A nanobody against a plasmid stabilization protein

A histidine sat on a helix in the middle of the site, its ring able both to pack against side chains and to form hydrogen bonds. It belonged to our target, a plasmid stabilization protein from Verrucomicrobiae, and our binder was a nanobody. The structures and outcomes here all came from computed models of the interface, not from measurements.

The target sequence: MTYEFHPAAEQEYADAAHWYEDQVEGLGGRFAAAIGQAVMSILKEPGRFQHLGDGLRVFRLNRWPYKLYYGYDQGGSHIRIVCVMHQKRQPEYWMERLRR

The starting nanobody: QVQLVESGGGSAQPGGSLRLSCAVSGSNFSINSLGWFRQAPGKQRELVARIGSSGDSTNYADSVKGRFTISRDNGWNTVYLQSNSLKPEDSAVYYCNVIGWDLERGLSTFYWGQGTQVTVSS

The predicted pose of the binder on its target:
């Protein structure tokens, strides 16, 4: 099983992690660890999490106000993380990332 | 697994310049972002500047905008903070921090260096 981050999704999680660290010392590290755990869970069982149609799925982080949207075709061998999204945002701003 | 070593700190007079470097080493590690933080005695650690995996993804604290510039080499071997027009309030220990992935262990990482002291005389 292989994976990649869309460049915009990579920037989103890095910005969030540094923002959390700026708010409270150590909090950025805890956020980054939670994202890593989420990616590991997706890679282990990529078909387990809520399917939204057309191979798009969502992983909801426990205890953090963030979701990971990822592309996975059932039976496939590749995962594409397309968004690291704060739960109060709406998905329309990243939908065009699905075309890559 | 990742080691970060800051250098380039030292003493400066007001209006002077220092170039801080963060040397990044390690195996099986992808860097997604690096931030420079600083901490003065008795104060909370604060973000100074960050740079993402694309060279255009930079951000600066308001207190250093126009005076400090963050940059990196293509391989993330070294990240720089060019610190110009230094003021006494810039005196602090400067730390670099990276966010990345340990691909062998499937872990995201959030590593800190040991820090380099910047002292600007009053």
């Amino acid at each position: 099983m292989t994976y990649e981050f869309h460049p915009a999704a990579e920037q989103e999680y890095a910005d969030a992690a540094h923002w959390y660290e700026d708010q409270v010392e150590g909090l950025g590290g805890r956020f980054a660890a939670a994202i890593g755990q989420a990616v590991m869970s997706i890679l282990k069982e990529p078909g387990r999490f809520q399917h939204l149609g057309d191979g798009l799925r969502v992983f909801r982080l426990n205890r953090w106000p963030y979701k990971l949207y990822y592309g996975y075709d059932q039976g496939g061998s590749h995962i594409r993380i397309v968004c690291v999204m704060h739960q109060k945002r709406q998905p329309e701003y990243w939908m065009e990332r699905l075309r890559r | 697994q990742v080691q970060l070593v800051e250098s380039g700190g030292g003493s400066a007079q007001p209006g002077g310049s220092l170039r801080l470097s963060c040397a990044v080493s390690g195996s099986n590690f992808s860097i997604n972002s690096l931030g420079w933080f600083r901490q003065a005695p008795g104060k909370q650690r604060e973000l100074v500047a960050r740079i993402g995996s694309s060279g255009d993804s930079t951000n600066y604290a308001d207190s250093v905008k126009g005076r400090f510039t963050i940059s990196r080499d293509n391989g993330w071997n070294t990240v720089y903070l060019q610190s110009n027009s230094l003021k006494p309030e810039d005196s602090a220990v400067y730390y670099c921090n990276v966010i990345g992935w340990d691909l062998e262990r499937g872990l995201s990482t959030f590593y800190w260096g040991q820090g380099t002291q910047v002292t600007v005389s009053s």

I have numbered each chain sequentially, without an antibody scheme. That histidine was the target's H18, and its helix also carried E10, Y13, D15 and E21. A second target helix offered small residues such as G28, A32 and G36, and a strand supplied Y3 and F5. Each step was compared with the working design, the best one up to that point.

We began in the binder's CDR3 with F110I. The phenylalanine had lain against the target's H18, E21, G28, G29 and A32. The calculation was indifferent, and the working design stayed as it was. Isoleucine kept only the glycines, while the binder's W101 picked up the target's Y3, which may have offset the loss.

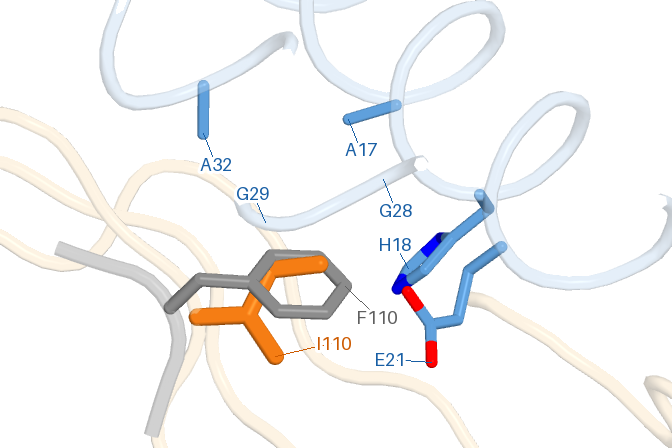
F110I beside the target's H18, E21, G28 and G29, with the old side chain in gray, the new one in orange and target residues in blue. Dashes in these pictures mark polar contacts in a single prediction; the text counts only contacts that most of the models share.

Next came R50N in CDR2, where the arginine had packed against the target's D15 and H18 and made a salt bridge with D15. This was neither favored nor disfavored, and was not kept. Asparagine hydrogen-bonded to both residues, and the binder's N59 also bonded to D15. Neutral polar contacts could apparently stand in for the charge pair.

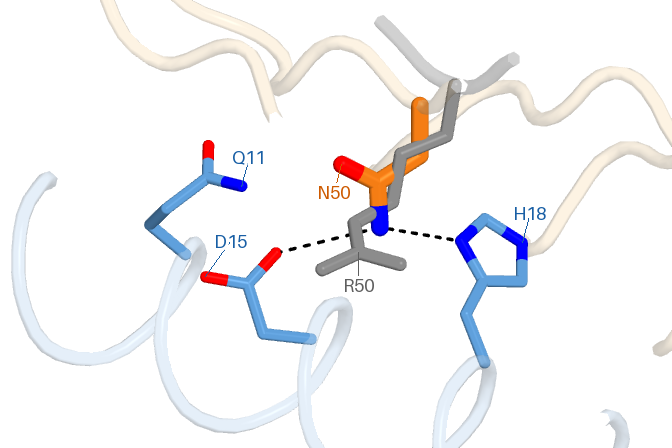
R50N with the target's Q11, D15 and H18.

W101F changed a CDR3 tryptophan that rested among the target's F5, Y13, I35, G36 and V39. The calculation strongly favored it, and it became the working design. Phenylalanine gave up V39 and gained Y3. Elsewhere, the binder's R50 formed a hydrogen bond with the target's H18, and its G106 backbone with the target's Q37. The smaller ring probably suited this hydrophobic patch and let the surrounding loops settle.

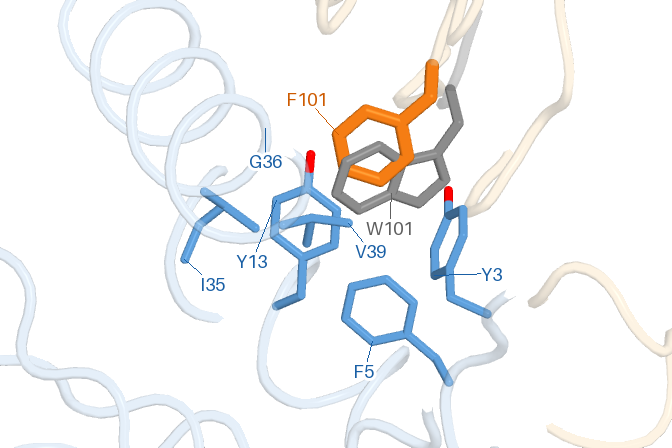
W101F among the target's Y3, F5, Y13, I35, G36 and V39.

We then tried R50I. By now the binder's arginine touched the target's A14, paired with D15 and hydrogen-bonded to H18. The mutation was strongly disfavored. Isoleucine merely leaned on H18, and the binder also lost its contacts with the target's I35 and Q37. Set beside the asparagine result, this suggested that the position needed a polar partner for D15 and H18, though not necessarily a charge.

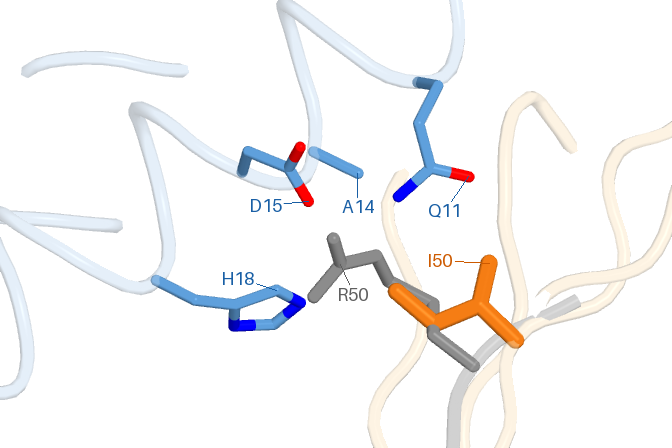
R50I with the target's A14, D15 and H18.

In CDR1, N32H replaced an asparagine that hydrogen-bonded to the target's E10 and packed against E10 and Y13. The calculation favored this one, so it joined F101 in the working design. Histidine preserved those contacts, added a hydrogen bond to Y3, and packed against Y3 and F5. A small polar ring seems to have served both the acid and its aromatic neighbors.

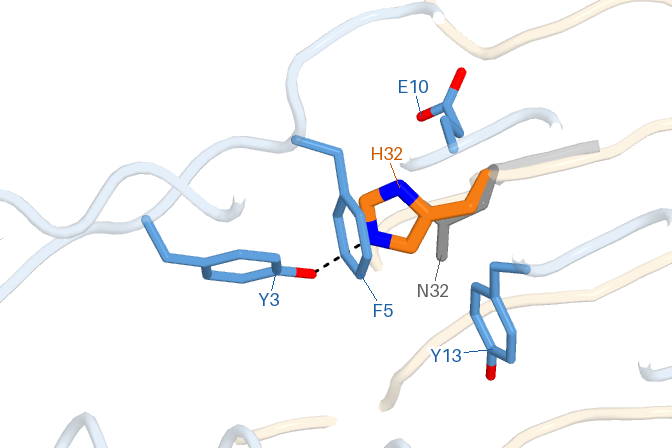
N32H with the target's Y3, F5, E10 and Y13.

F110I then returned on this new background, where the binder's phenylalanine covered the target's A17, H18, E21, G28, G29 and A32. This time it was disfavored. Isoleucine held A17 and the glycines but let go of the rest. One possible reason was that Y3, gained in the earlier attempt, was already engaged. The same mutation could fare differently once the rest of the binder had changed.

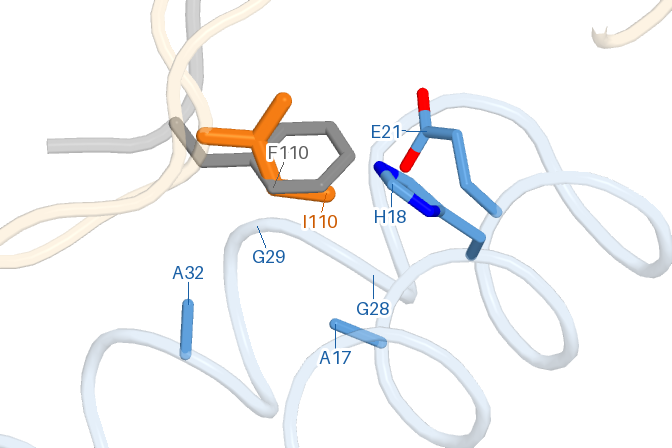
F110I with the target's A17, H18, E21, G28, G29 and A32.

The following step, N97L, altered a CDR3 asparagine that hydrogen-bonded to the target's H18. The calculation came down heavily against it. Leucine found no lasting contact, and the binder's F110 lost H18 as well. A nonpolar side chain presumably left the histidine short of a partner and disturbed the packing around it.

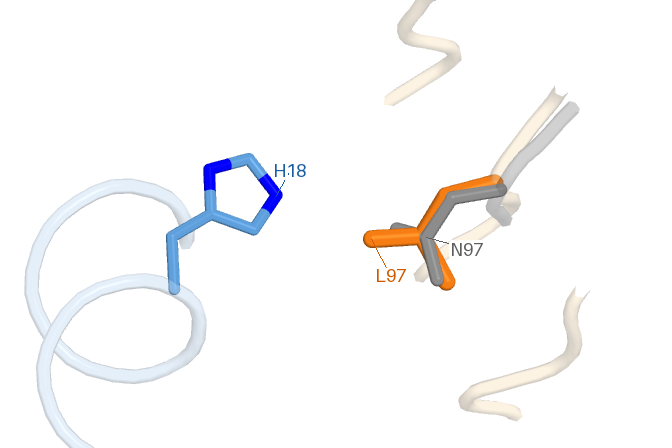
N97L near the target's H18.

N97R put arginine in place of that same partner of H18. It too was strongly disfavored. Yet arginine still hydrogen-bonded to H18, and the binder's S108 gained a bond to the target's Y13, so the contacts did not explain the result. Taken together, the two mutations hinted that this spot required a side chain both compact and polar.

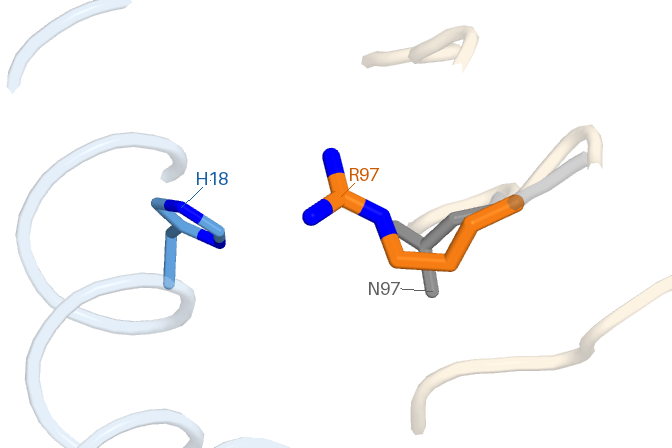
N97R near the target's H18.

Back in CDR2, N59D changed a residue that only grazed the target's Q11. The calculation showed no real preference, and we kept the asparagine. Aspartate placed a negative charge near the target's acidic D15, with little apparent cost, perhaps because it lay at the rim of the interface.

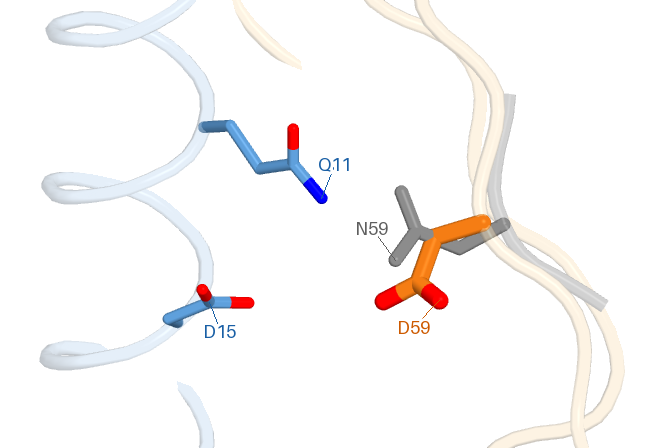
N59D near the target's Q11 and D15.

One step combined H32W and S108R. The binder's histidine had bonded to the target's Y3 and E10 and packed on F5 and Y13, while its CDR3 serine had rested on the target's A33 and bonded to that backbone. The pair was disfavored, and the binder shifted its pose. Tryptophan kept some packing but lost the hydrogen bonds, and arginine made no stable contact. The binder's framework gained contacts, including a salt bridge from R45 to the target's E25, while CDR2 lost bonds to the target's E10 and H18. Added bulk may have displaced the binder, but neither mutation could be blamed alone.

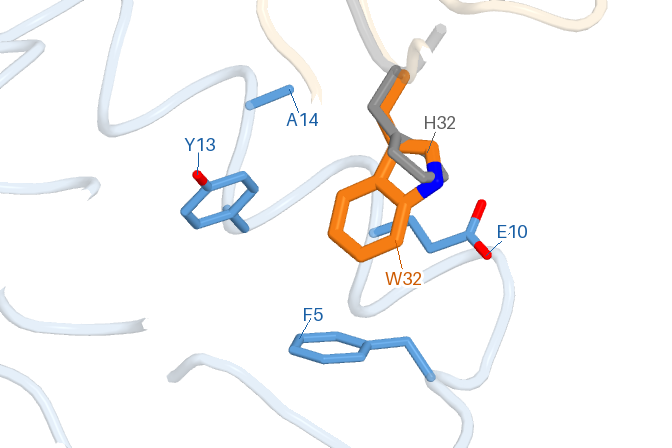
H32W with the target's F5, E10, Y13 and A14, the old binder laid onto the new pose.

With F110R, a charged side chain replaced the binder's ring spanning the target's A17, H18, E21, G28, G29 and A32. The calculation strongly disfavored it. No reliable pose emerged, so there were no new contacts to read. Despite the nearby glutamate, much of this surface was glycine and alanine, probably a poor place to bury a charge.

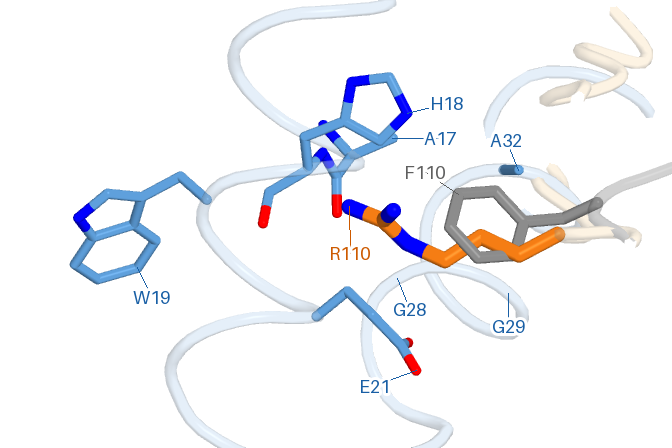
F110R laid onto the earlier design's pose, with the target's A17, H18, E21, G28, G29 and A32.

S108G removed the binder's serine side chain from its place against the target's A33. The outcome was essentially unchanged, and the serine stayed. Glycine only brushed A32, A33 and G36, while the binder's F101 reached the target's M40. The serine's hydrogen bond seemed dispensable.

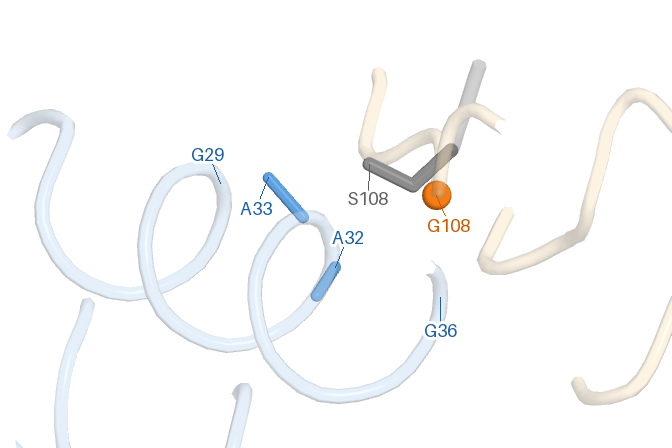
S108G beside the target's A32, A33 and G36.

N59L revisited the binder's light contact with the target's Q11. Again the calculation leaned neither way, and nothing was carried forward. Leucine hardly reached Q11 or D15. With both an acid and a hydrophobe tolerated, this position appeared to contribute little.

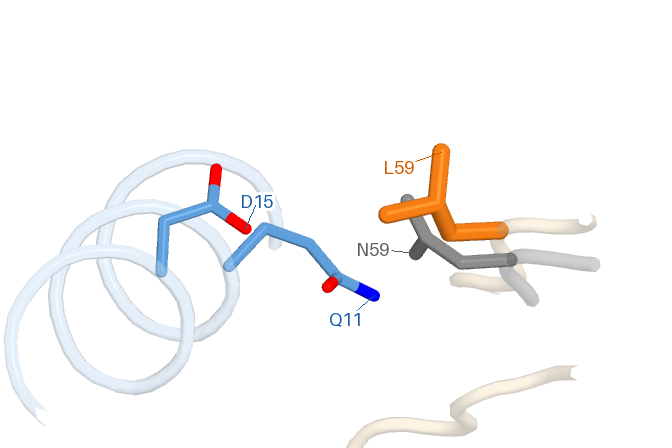
N59L near the target's Q11 and D15.

Nearby in CDR2, S57Y enlarged a serine that skimmed the target's P7 and Q11. It was no more favored than the working design, and no less. Tyrosine did pack against Q11, but that contact was evidently too little to earn it a place.

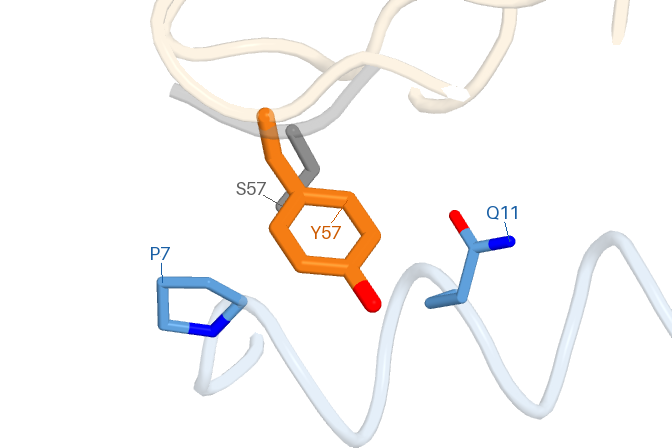
S57Y near the target's P7 and Q11.

Then came F101P, at the binder's ring nestled among the target's Y3, F5, Y13, I35, G36 and V39. This was disfavored by a wide margin. Proline made only glancing contact with Y3, Y13 and G36. It probably left the patch unfilled, and its constrained backbone may have distorted CDR3. Going smaller than tryptophan had helped only while a ring of aromatic size remained.

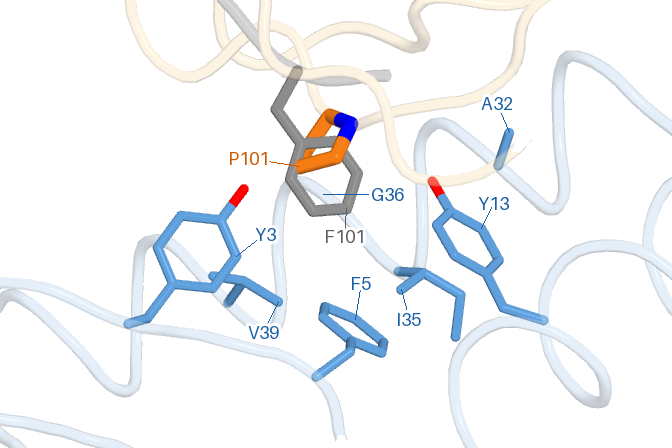
F101P among the target's Y3, F5, Y13, I35, G36 and V39.

S33A took the hydroxyl from a CDR1 serine lightly touching the target's A14 and H18. The calculation disfavored it. Alanine just reached A14, and the binder's F110 lost the target's A17, although new contacts appeared elsewhere. These changes offered no clear explanation; the hydroxyl may have supported the polar surroundings of H18.

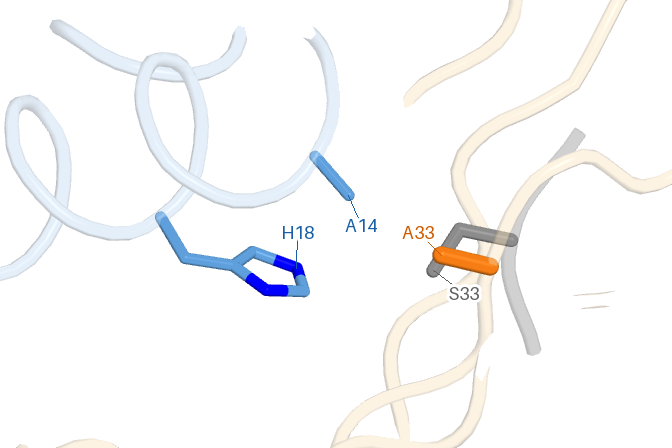
S33A near the target's A14 and H18.

S57R and F110L were made together. The binder's serine had scarcely met the target's P7 and Q11, whereas its phenylalanine had stretched from H18 across to A32. The combination was favored and became the working design. Arginine lay along the target's P7, A8 and Q11 and hydrogen-bonded to Q11, while leucine kept only E21 and G28. The binder's R45 also gained a salt bridge to the target's E21, its F101 reached M40, and its S108 bonded to Y13. Arginine's reach may have helped, or leucine may have let the binder reseat, but neither was tested alone.

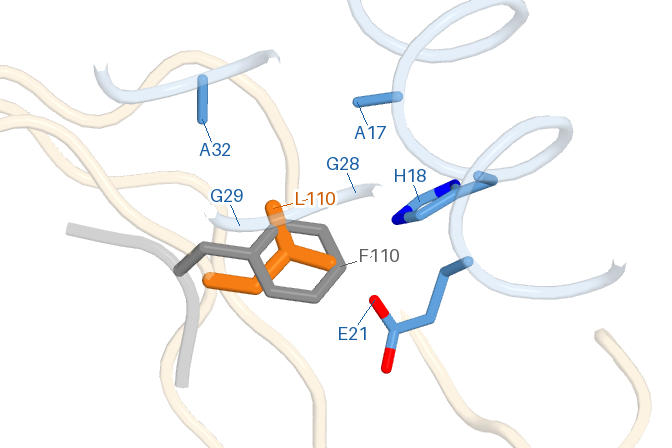
F110L with the target's A17, H18, E21, G28, G29 and A32.

That design was the best overall. It carried N32H, S57R, W101F and F110L, had a confidently predicted interface, and was strongly favored over the start.

Its sequence: QVQLVESGGGSAQPGGSLRLSCAVSGSNFSIHSLGWFRQAPGKQRELVARIGSSGDRTNYADSVKGRFTISRDNGWNTVYLQSNSLKPEDSAVYYCNVIGFDLERGLSTLYWGQGTQVTVSS

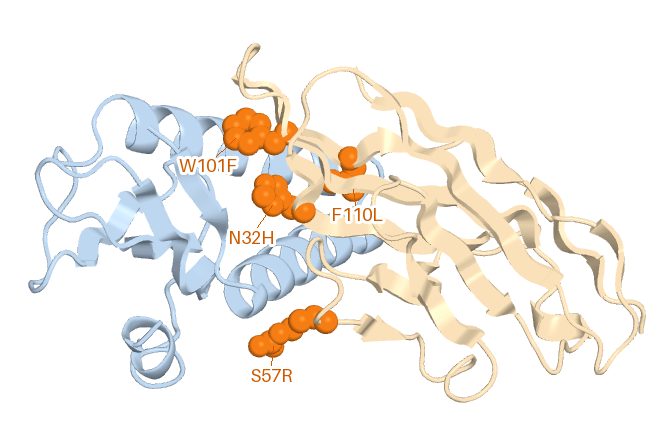
The whole final complex, with the target in pale blue, the binder in pale orange and the side chains that differ from the start as orange spheres.

So what did this target want from a binder? Around the target's H18 and D15, the predictions favored polar partners: asparagine at binder position 97, serine at 33, and arginine at 50, where asparagine had also served on the starting design. On the hydrophobic patch around the target's Y3, G36 and V39, they favored phenylalanine at binder position 101 over both tryptophan and proline. Beside it, they favored histidine at 32, which could pack against the target's aromatics while bonding to Y3 and E10.

Over the target's E21 and G28, the predictions favored an uncharged, hydrophobic residue at binder position 110, either phenylalanine or leucine, the latter seen only together with arginine at 57. Binder position 59 accepted both replacements tried, and 108 accepted glycine. The things to avoid, as modelled, were branched hydrophobes at 50 and 97, arginine at 97 or 110, proline at 101, and bulky residues at 32 and 108 together.